Q: The target is a TrbG/VirB9 family P-type conjugative transfer protein from Pseudomonadota.

Target sequence: LIIGYRIGARGRHAPAWTPERVFDDGSKTYIQFAPDLGTTEAPPLFVIGENKQAELVNYRVQGRYYVIDRLISVAELRLGSKKQEVVRIERQRDGRS

Starting minibinder: NVDRNSVLGRVVKAIAEGDADEVVDLLDSEENFREALRDVRRLAEQGQIDQYTHLFRYAFRRFGPKLQRVADKHSDLFRELLRILRSQ

Backbone model:
């Protein structure tokens, strides 16, 4: 069993603020952004529920990381209005194909 | 976090959808602003405010001119919001 994270942009090109890495330690999830961009440019993180309604994740900003005190299955970083830039983060239980 | 039907919950949903006009419409009402502020205060007392501090900073950067008009209209309430977010 391999556990990793898929990080995917919804558009053709990944936004400049796309996380470098997502990982967890079994209890907390860490979203790591580029050091030169930091989290100042990064958009809020949402969990997408079964009714497709977004809920704000309970994260804290620590340097270039968002830190979440739980594991997440599917989340999105959403930037902007109207034509939003979206990066989807998915936890992979069976590893990456 | 917060009730999906609360004003704060609806503001979060509007921000998630990129709907700046809905954020403005919700917060244009003084009563709505006061309700949202009560929830922010409660979350701060519970130590669960970091994501909202980031969310509101983000919203002001992205929806700035529209949100500034609401902040100016309800300036005392907006000042109190900033006080709560900064004290955390």
């Amino acid at each position: 069993l391999i556990i990793g994270y898929r990080i995917g942009a919804r558009g053709r090109h990944a936004p400049a603020w796309t996380p470098e890495r997502v990982f967890d330690d079994g209890s907390k999830t860490y979203i790591q952004f580029a050091p030169d961009l930091g989290t100042t440019e990064a958009p809020p993180l949402f969990v997408i529920g079964e009714n497709k309604q977004a809920e704000l994740v309970n994260y804290r900003v620590q340097g270039r990381y968002y830190v979440i005190d739980r594991l997440i299955s599917v989340a999105e970083l959403r930037l902007g209005s109207k034509k939003q830039e979206v990066v989807r983060i998915e936890r992979q239980r069976d590893g990456r194909s | 976090n917060v009730d999906r039907n609360s004003v704060l919950g609806r503001v979060v949903k509007a921000i998630a959808e990129g709907d700046a006009d809905e954020v403005v419409d919700l917060l244009d009402s003084e009563e709505n602003f006061r309700e949202a502020l009560r929830d922010v205060r409660r979350l701060a007392e519970q130590g669960q405010i970091d994501q909202y501090t980031h969310l509101f900073r983000y919203a002001f950067r992205r929806f700035g001119p529209k949100l500034q008009r609401v902040a100016d209209k309800h300036s005392d309430l907006f000042r109190e919001l900033l006080r709560i977010l900064r004290s955390q």

A: All the structures here, and the effects of changing the sequence, are inferred by computation rather than measured.

Q: How does predicted binding shift, if at all, with A to L at position 16 and A to F at position 71 of the binder?

A: It shifts far downward. Binder A16, in helix 1, rests against target F46 while its backbone hydrogen-bonds to target R78 and Q84. Leucine reaches target E55 and L56 but loses those bonds, and the binder moves. It may be too bulky, though F71, away from the interface, could also disturb the fold.

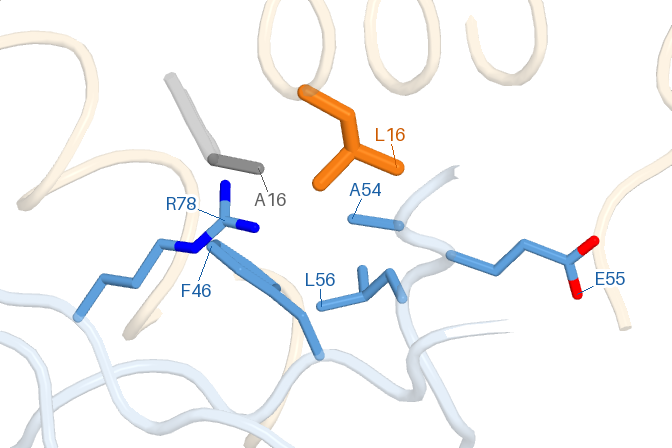
A to L at position 16 near target F46, E55, L56 and R78, with the old side chain gray, the new orange and target residues blue. Dashes in these pictures mark polar contacts in a single prediction; the text follows the consensus of the predictions, so the two can differ.

Q: Is predicted binding worse or better with R to P at position 4 and Q to P at position 51?

A: Much worse. Binder R4, in a loop, loses its hydrogen bond to target Q53 and salt bridge with target E55. In helix 4, binder Q51 loses hydrogen bonds to target N58 and the Y59 backbone, which proline cannot donate. Either replacement could be responsible.

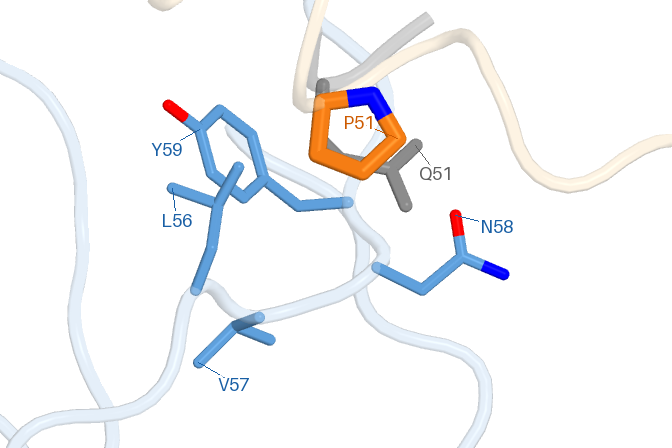
Q to P at position 51, with target L56 through Y59.

Q: Suppose Q to P at position 51 comes with R to G at position 61. What happens?

A: Predicted binding decreases sharply. Proline still touches target L56 through Y59, without the hydrogen bonds. Glycine removes binder R61's salt bridge with target E41 and bond to the target's T40 backbone, and may loosen helix 4. The effects cannot be separated.

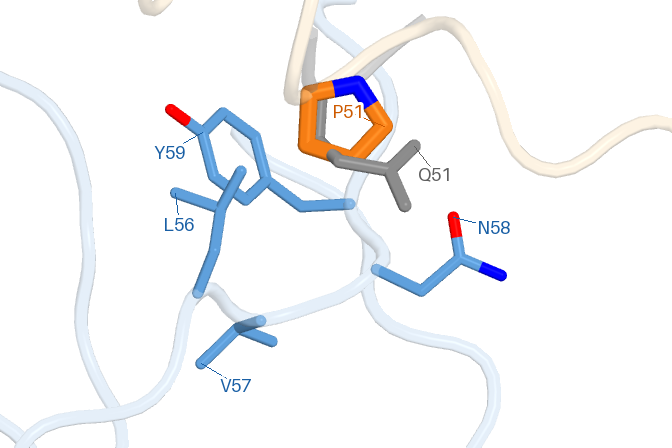
Q to P at position 51 beside target L56, V57, N58 and Y59.

Q: How does binding shift with L to M at position 55 and Y to M at position 58?

A: The prediction shifts far downward, and the mutant cannot be placed reliably. In the parent, binder L55 lies against target P44 and L56, and binder Y58 against target P43, P44 and L79. Flexible methionines may fit this nonpolar surface less well.

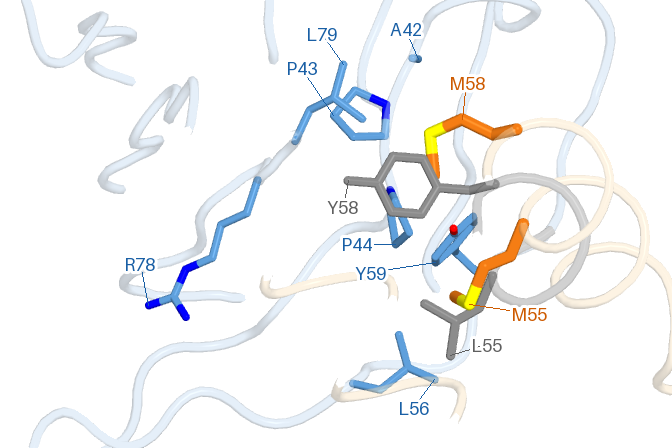
L to M at position 55 and Y to M at position 58, near target P43, P44, L56 and L79.

Q: Is it worse or better with A to D at position 16 and E to H at position 17?

A: Much worse, as modelled. Binder D16 gains a salt bridge with target R78 but loses the backbone bond to it, and puts a charge against target F46, which probably costs more than the bridge repays. Binder position 17 only grazes the target either way.

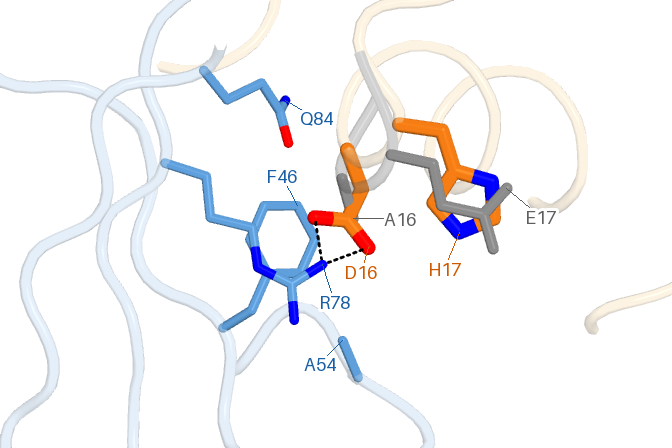
A to D at position 16 and E to H at position 17, near target F46, R78 and Q84.

Q: What happens with R to Y at position 4 and R to A at position 62?

A: Predicted binding stays about level. Binder Y4 trades the salt bridge for contact with target E55 and a hydrogen bond to the target's L56 backbone. Binder A62 gives up arginine's contact with target L79. Neither arginine looks essential in this parent, unless gain and loss cancel.

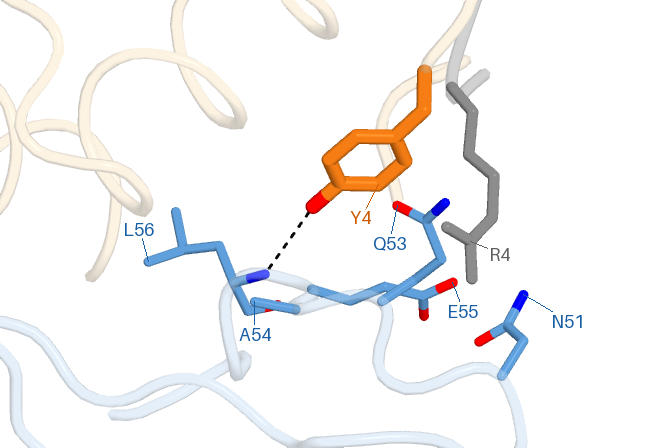
R to Y at position 4, near target Q53, E55 and L56.

Q: Does binding shift with R to V at position 4 and A to G at position 16?

A: It is predicted to fall steeply. Binder V4 loses arginine's polar bonds without gaining what tyrosine did. Binder G16 keeps the backbone bonds but no longer touches target F46, so alanine's methyl group may matter, both for contact and for helix stability.

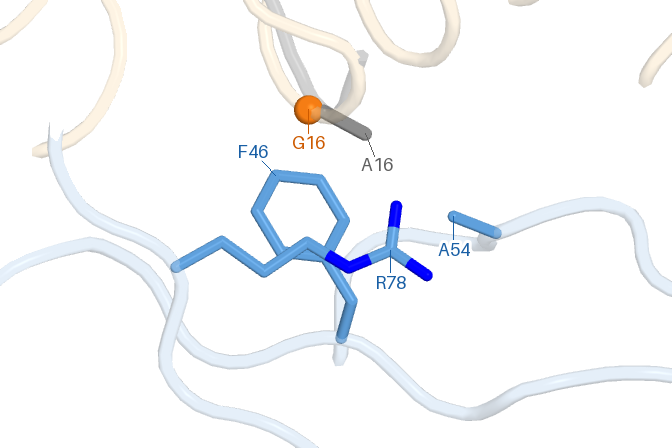
A to G at position 16, near target F46, A54 and R78.

Q: Is it worse or better with I to L at position 15 and L to E at position 55?

A: Far worse in the prediction, with no dependable placement. Binder I15 only brushes target Q84. The likelier cause is glutamate, which brings a charge where binder L55 meets nonpolar target P44 and L56.

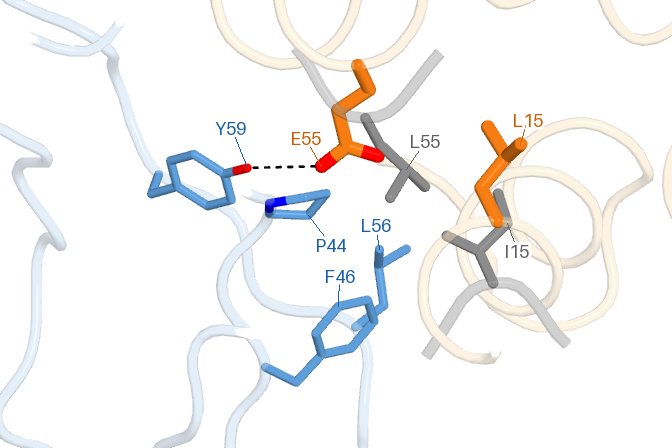
I to L at position 15 and L to E at position 55, near target P44, F46 and L56.

Q: Suppose we introduce E to Q at position 17 and G to E at position 18. What happens?

A: Predicted binding increases, and this mutant becomes the parent. Both positions had only skimmed the target. The binder repositions, Q17 hydrogen-bonds to the target's A54 backbone, and loop residue E18 forms a salt bridge with target R78 and a hydrogen bond to target Q84. Moving the negative charge along one position seems to give it a partner, though either replacement may contribute.

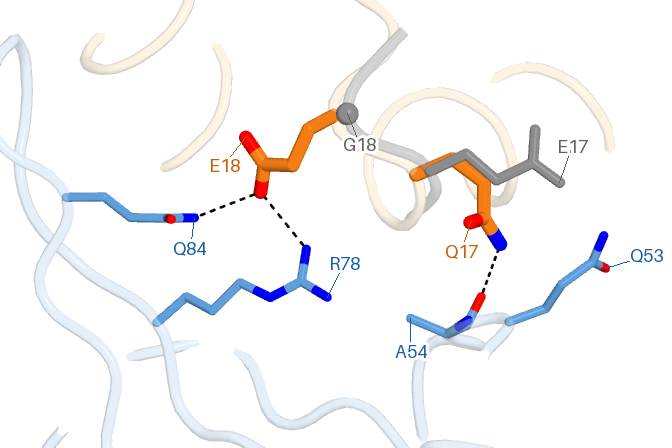
E to Q at position 17 and G to E at position 18, with target A54, R78 and Q84 and the old binder overlaid on the new placement.

Q: How does binding shift with I to M at position 15 and E to D at position 18?

A: It shifts downward in the model. Binder D18 keeps the charge but loses the bonds to target R78 and Q84, probably because it is a carbon shorter. Binder M15 makes no lasting contact, where isoleucine had little.

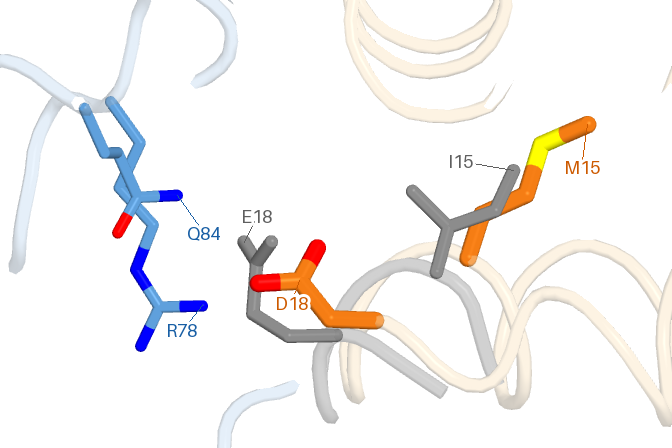
I to M at position 15 and E to D at position 18, near target R78 and Q84.

Q: Is it worse or better with A to M at position 16 and R to W at position 62?

A: Much worse, by prediction. Binder M16 spreads onto target E55 and L56 and loses the backbone bond to target R78, as leucine did. Binder W62 covers the target loop around S81 but drops arginine's hydrogen bond to that backbone. Added bulk seems a poor exchange for these bonds.

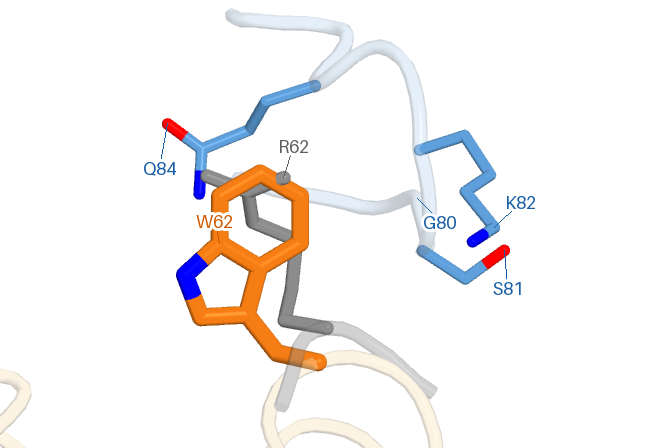
R to W at position 62, with target G80, S81, K82 and Q84.

Q: What happens with E to D at position 18 and S to A at position 87?

A: Predicted binding decreases sharply. Binder D18 turns to target G80 and S81, again missing target R78, which supports the need for glutamate's reach. Binder position 87 stays clear of the target, so the contacts don't explain why this drop is larger.

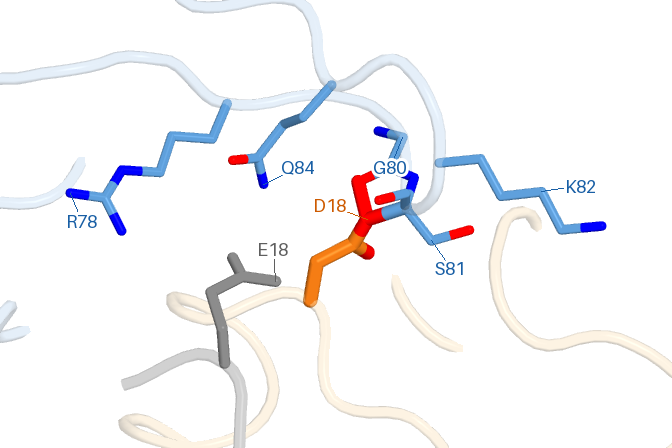
E to D at position 18, near target R78, G80, S81 and Q84.

Q: Does binding shift with L to Q at position 55 and R to M at position 57?

A: It is modelled to shift far downward. Binder Q55 keeps target P44 and F46 but loses target L56, as do binder Q51 and Y52. Binder position 57 has no lasting contact. A polar amide probably suits this greasy patch poorly.

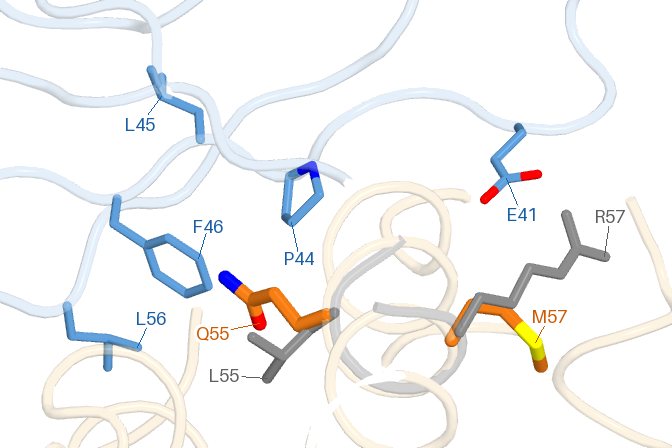
L to Q at position 55 and R to M at position 57, near target P44, F46 and L56.

Q: Is it worse or better with I to Y at position 15 and R to T at position 62?

A: Far worse, as computed. Binder Y15 reaches target P44, F46 and the R78 backbone, but binder E18 loses its salt bridge, perhaps displaced by the ring. The shorter binder T62 bonds to the backbone of target G80 instead of S81 and loses target Q84.

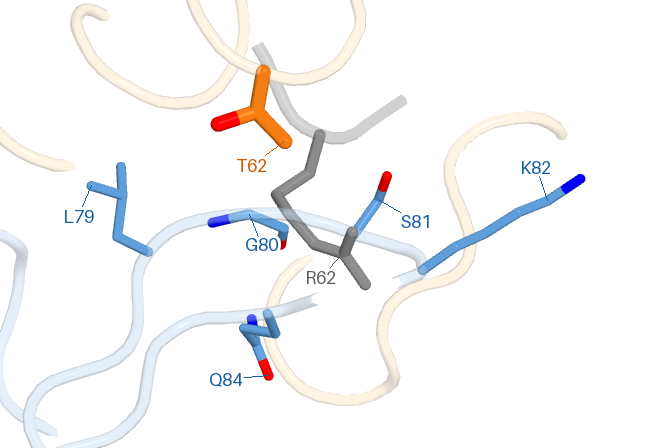
R to T at position 62, with target G80, S81 and Q84.

Q: What happens with Q to W at position 51 and Y to Q at position 52?

A: Predicted binding decreases greatly. Binder W51 still touches target L56 and Y59 but lacks the hydrogen bond to target N58, and binder Q52 loses tyrosine's contact with target L56. Crowding at 51 or the missing ring at 52 could account for it.

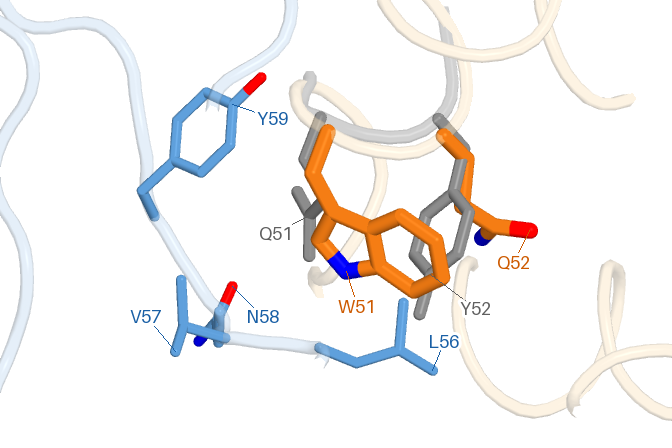
Q to W at position 51 and Y to Q at position 52, near target L56, N58 and Y59.

Q: How does binding shift with Y to K at position 58 and R to H at position 61?

A: The prediction drops steeply, leaving no trustworthy complex. In the parent, binder Y58 lies against target P44, R78 and L79 and hydrogen-bonds to target Q84. Lysine would bring positive charge near that arginine, while histidine is probably too short and weakly charged to replace binder R61's salt bridge with target E41.

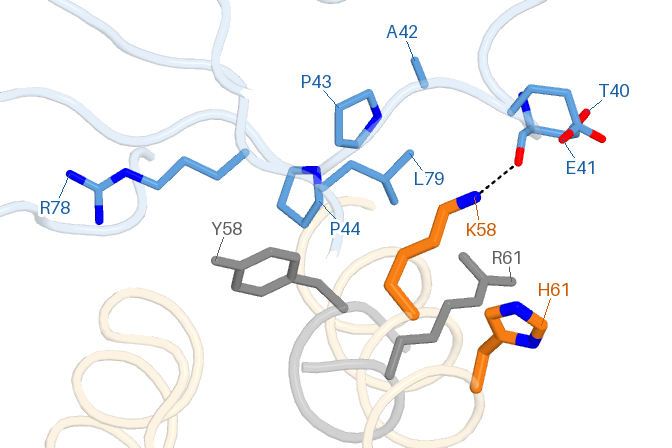
Y to K at position 58 and R to H at position 61, near target E41, P44, R78 and L79.

Q: Is it worse or better with K to L at position 13 and Y to F at position 58?

A: Worse, as predicted. Binder F58 has no hydroxyl for target Q84 and lies toward target E41 through P43. Binder L13 meets target F46, where lysine had grazed target Q53. The binder moves, and its A16 and E18 lose their bonds to target R78. Either replacement could drive this.

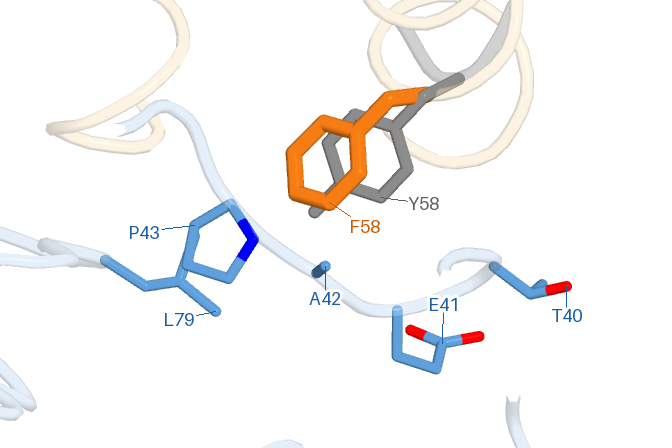
Y to F at position 58, with target E41, A42, P43 and L79 and the old binder overlaid on the new placement.

Q: Suppose we introduce V to A at position 12 and Q to P at position 51. What happens?

A: Predicted binding increases, making this mutant the parent. Binder A12 gives up contact with target L56, and binder P51 keeps target L56 and Y59 without bonding to target N58. Meanwhile binder K13 gains a salt bridge with target E55 and hydrogen bonds to target Q53 and the A54 backbone, perhaps because alanine lets helix 1 settle closer. Proline may cost less than before because binder Q51 had already lost its backbone bond to target Y59, but neither replacement is isolated.

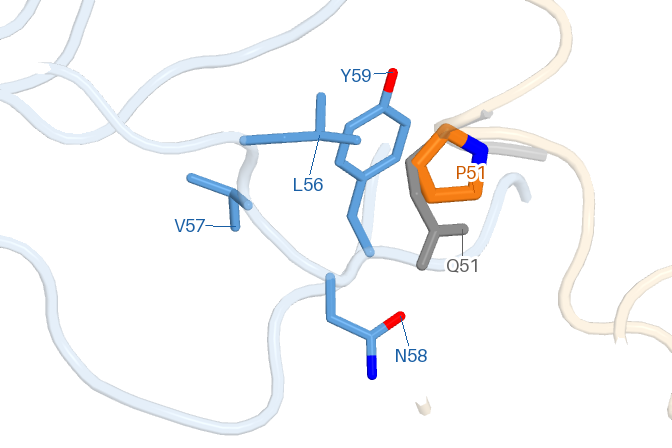
Q to P at position 51, among target L56, V57, N58 and Y59.

Q: Does binding shift with K to L at position 13 and Y to E at position 52?

A: It shifts far downward in the prediction, with no reliable placement. Leucine cannot make binder K13's bonds to target Q53, A54 and E55, and glutamate puts a charge where binder Y52 meets target L56. Both plausibly hurt.

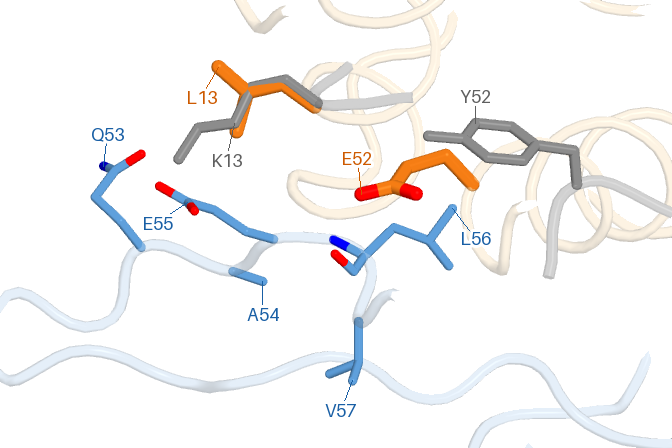
K to L at position 13 and Y to E at position 52, near target Q53 through L56, with the mutant overlaid on the parent's placement.

Q: Which design comes out best overall?

A: The one carrying V to A at position 12, E to Q at position 17, G to E at position 18 and Q to P at position 51. It is predicted to bind far better than the start, through a confidently modelled interface.

Final sequence: NVDRNSVLGRVAKAIAQEDADEVVDLLDSEENFREALRDVRRLAEQGQIDPYTHLFRYAFRRFGPKLQRVADKHSDLFRELLRILRSQ

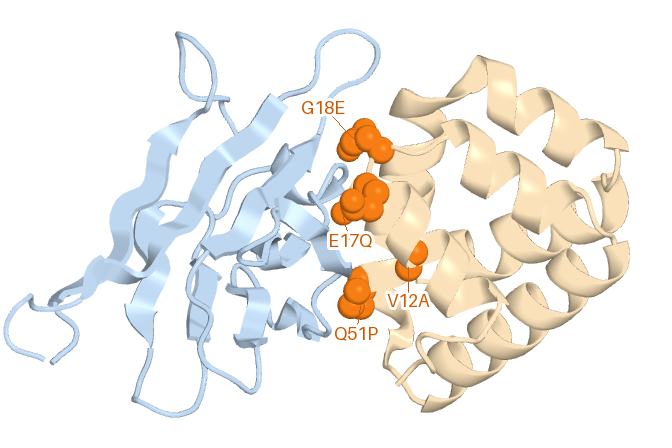
The final complex, target pale blue and binder pale orange, with side chains that differ from the start as orange spheres.

Q: What does this target want from a binder?

A: The predictions favor a nonpolar center with polar bonds around it, though paired replacements leave individual roles uncertain. On binder helix 4, that means P51, Y52 and L55 against target L56, with L55 also meeting target F46, and a tyrosine at 58 against target P44 and L79 that bonds to Q84. Binder H54, never varied, hydrogen-bonds to target Y59 and Y66. On helix 1, alanine at 16 fits against target F46, and alanine at 12 accompanies the best result.

At the edges, they favor long polar side chains: binder K13 for target E55, Q17 for target Q53 and A54, E18 for target R78, and R61 for target E41. Binder R62 bonds to the target's S81 loop, though it seemed dispensable at the start. They argue against bulk, charge or glycine at binder position 16, polar replacements at 52 and 55, losing the tyrosine at 58, and shortening the glutamate at 18.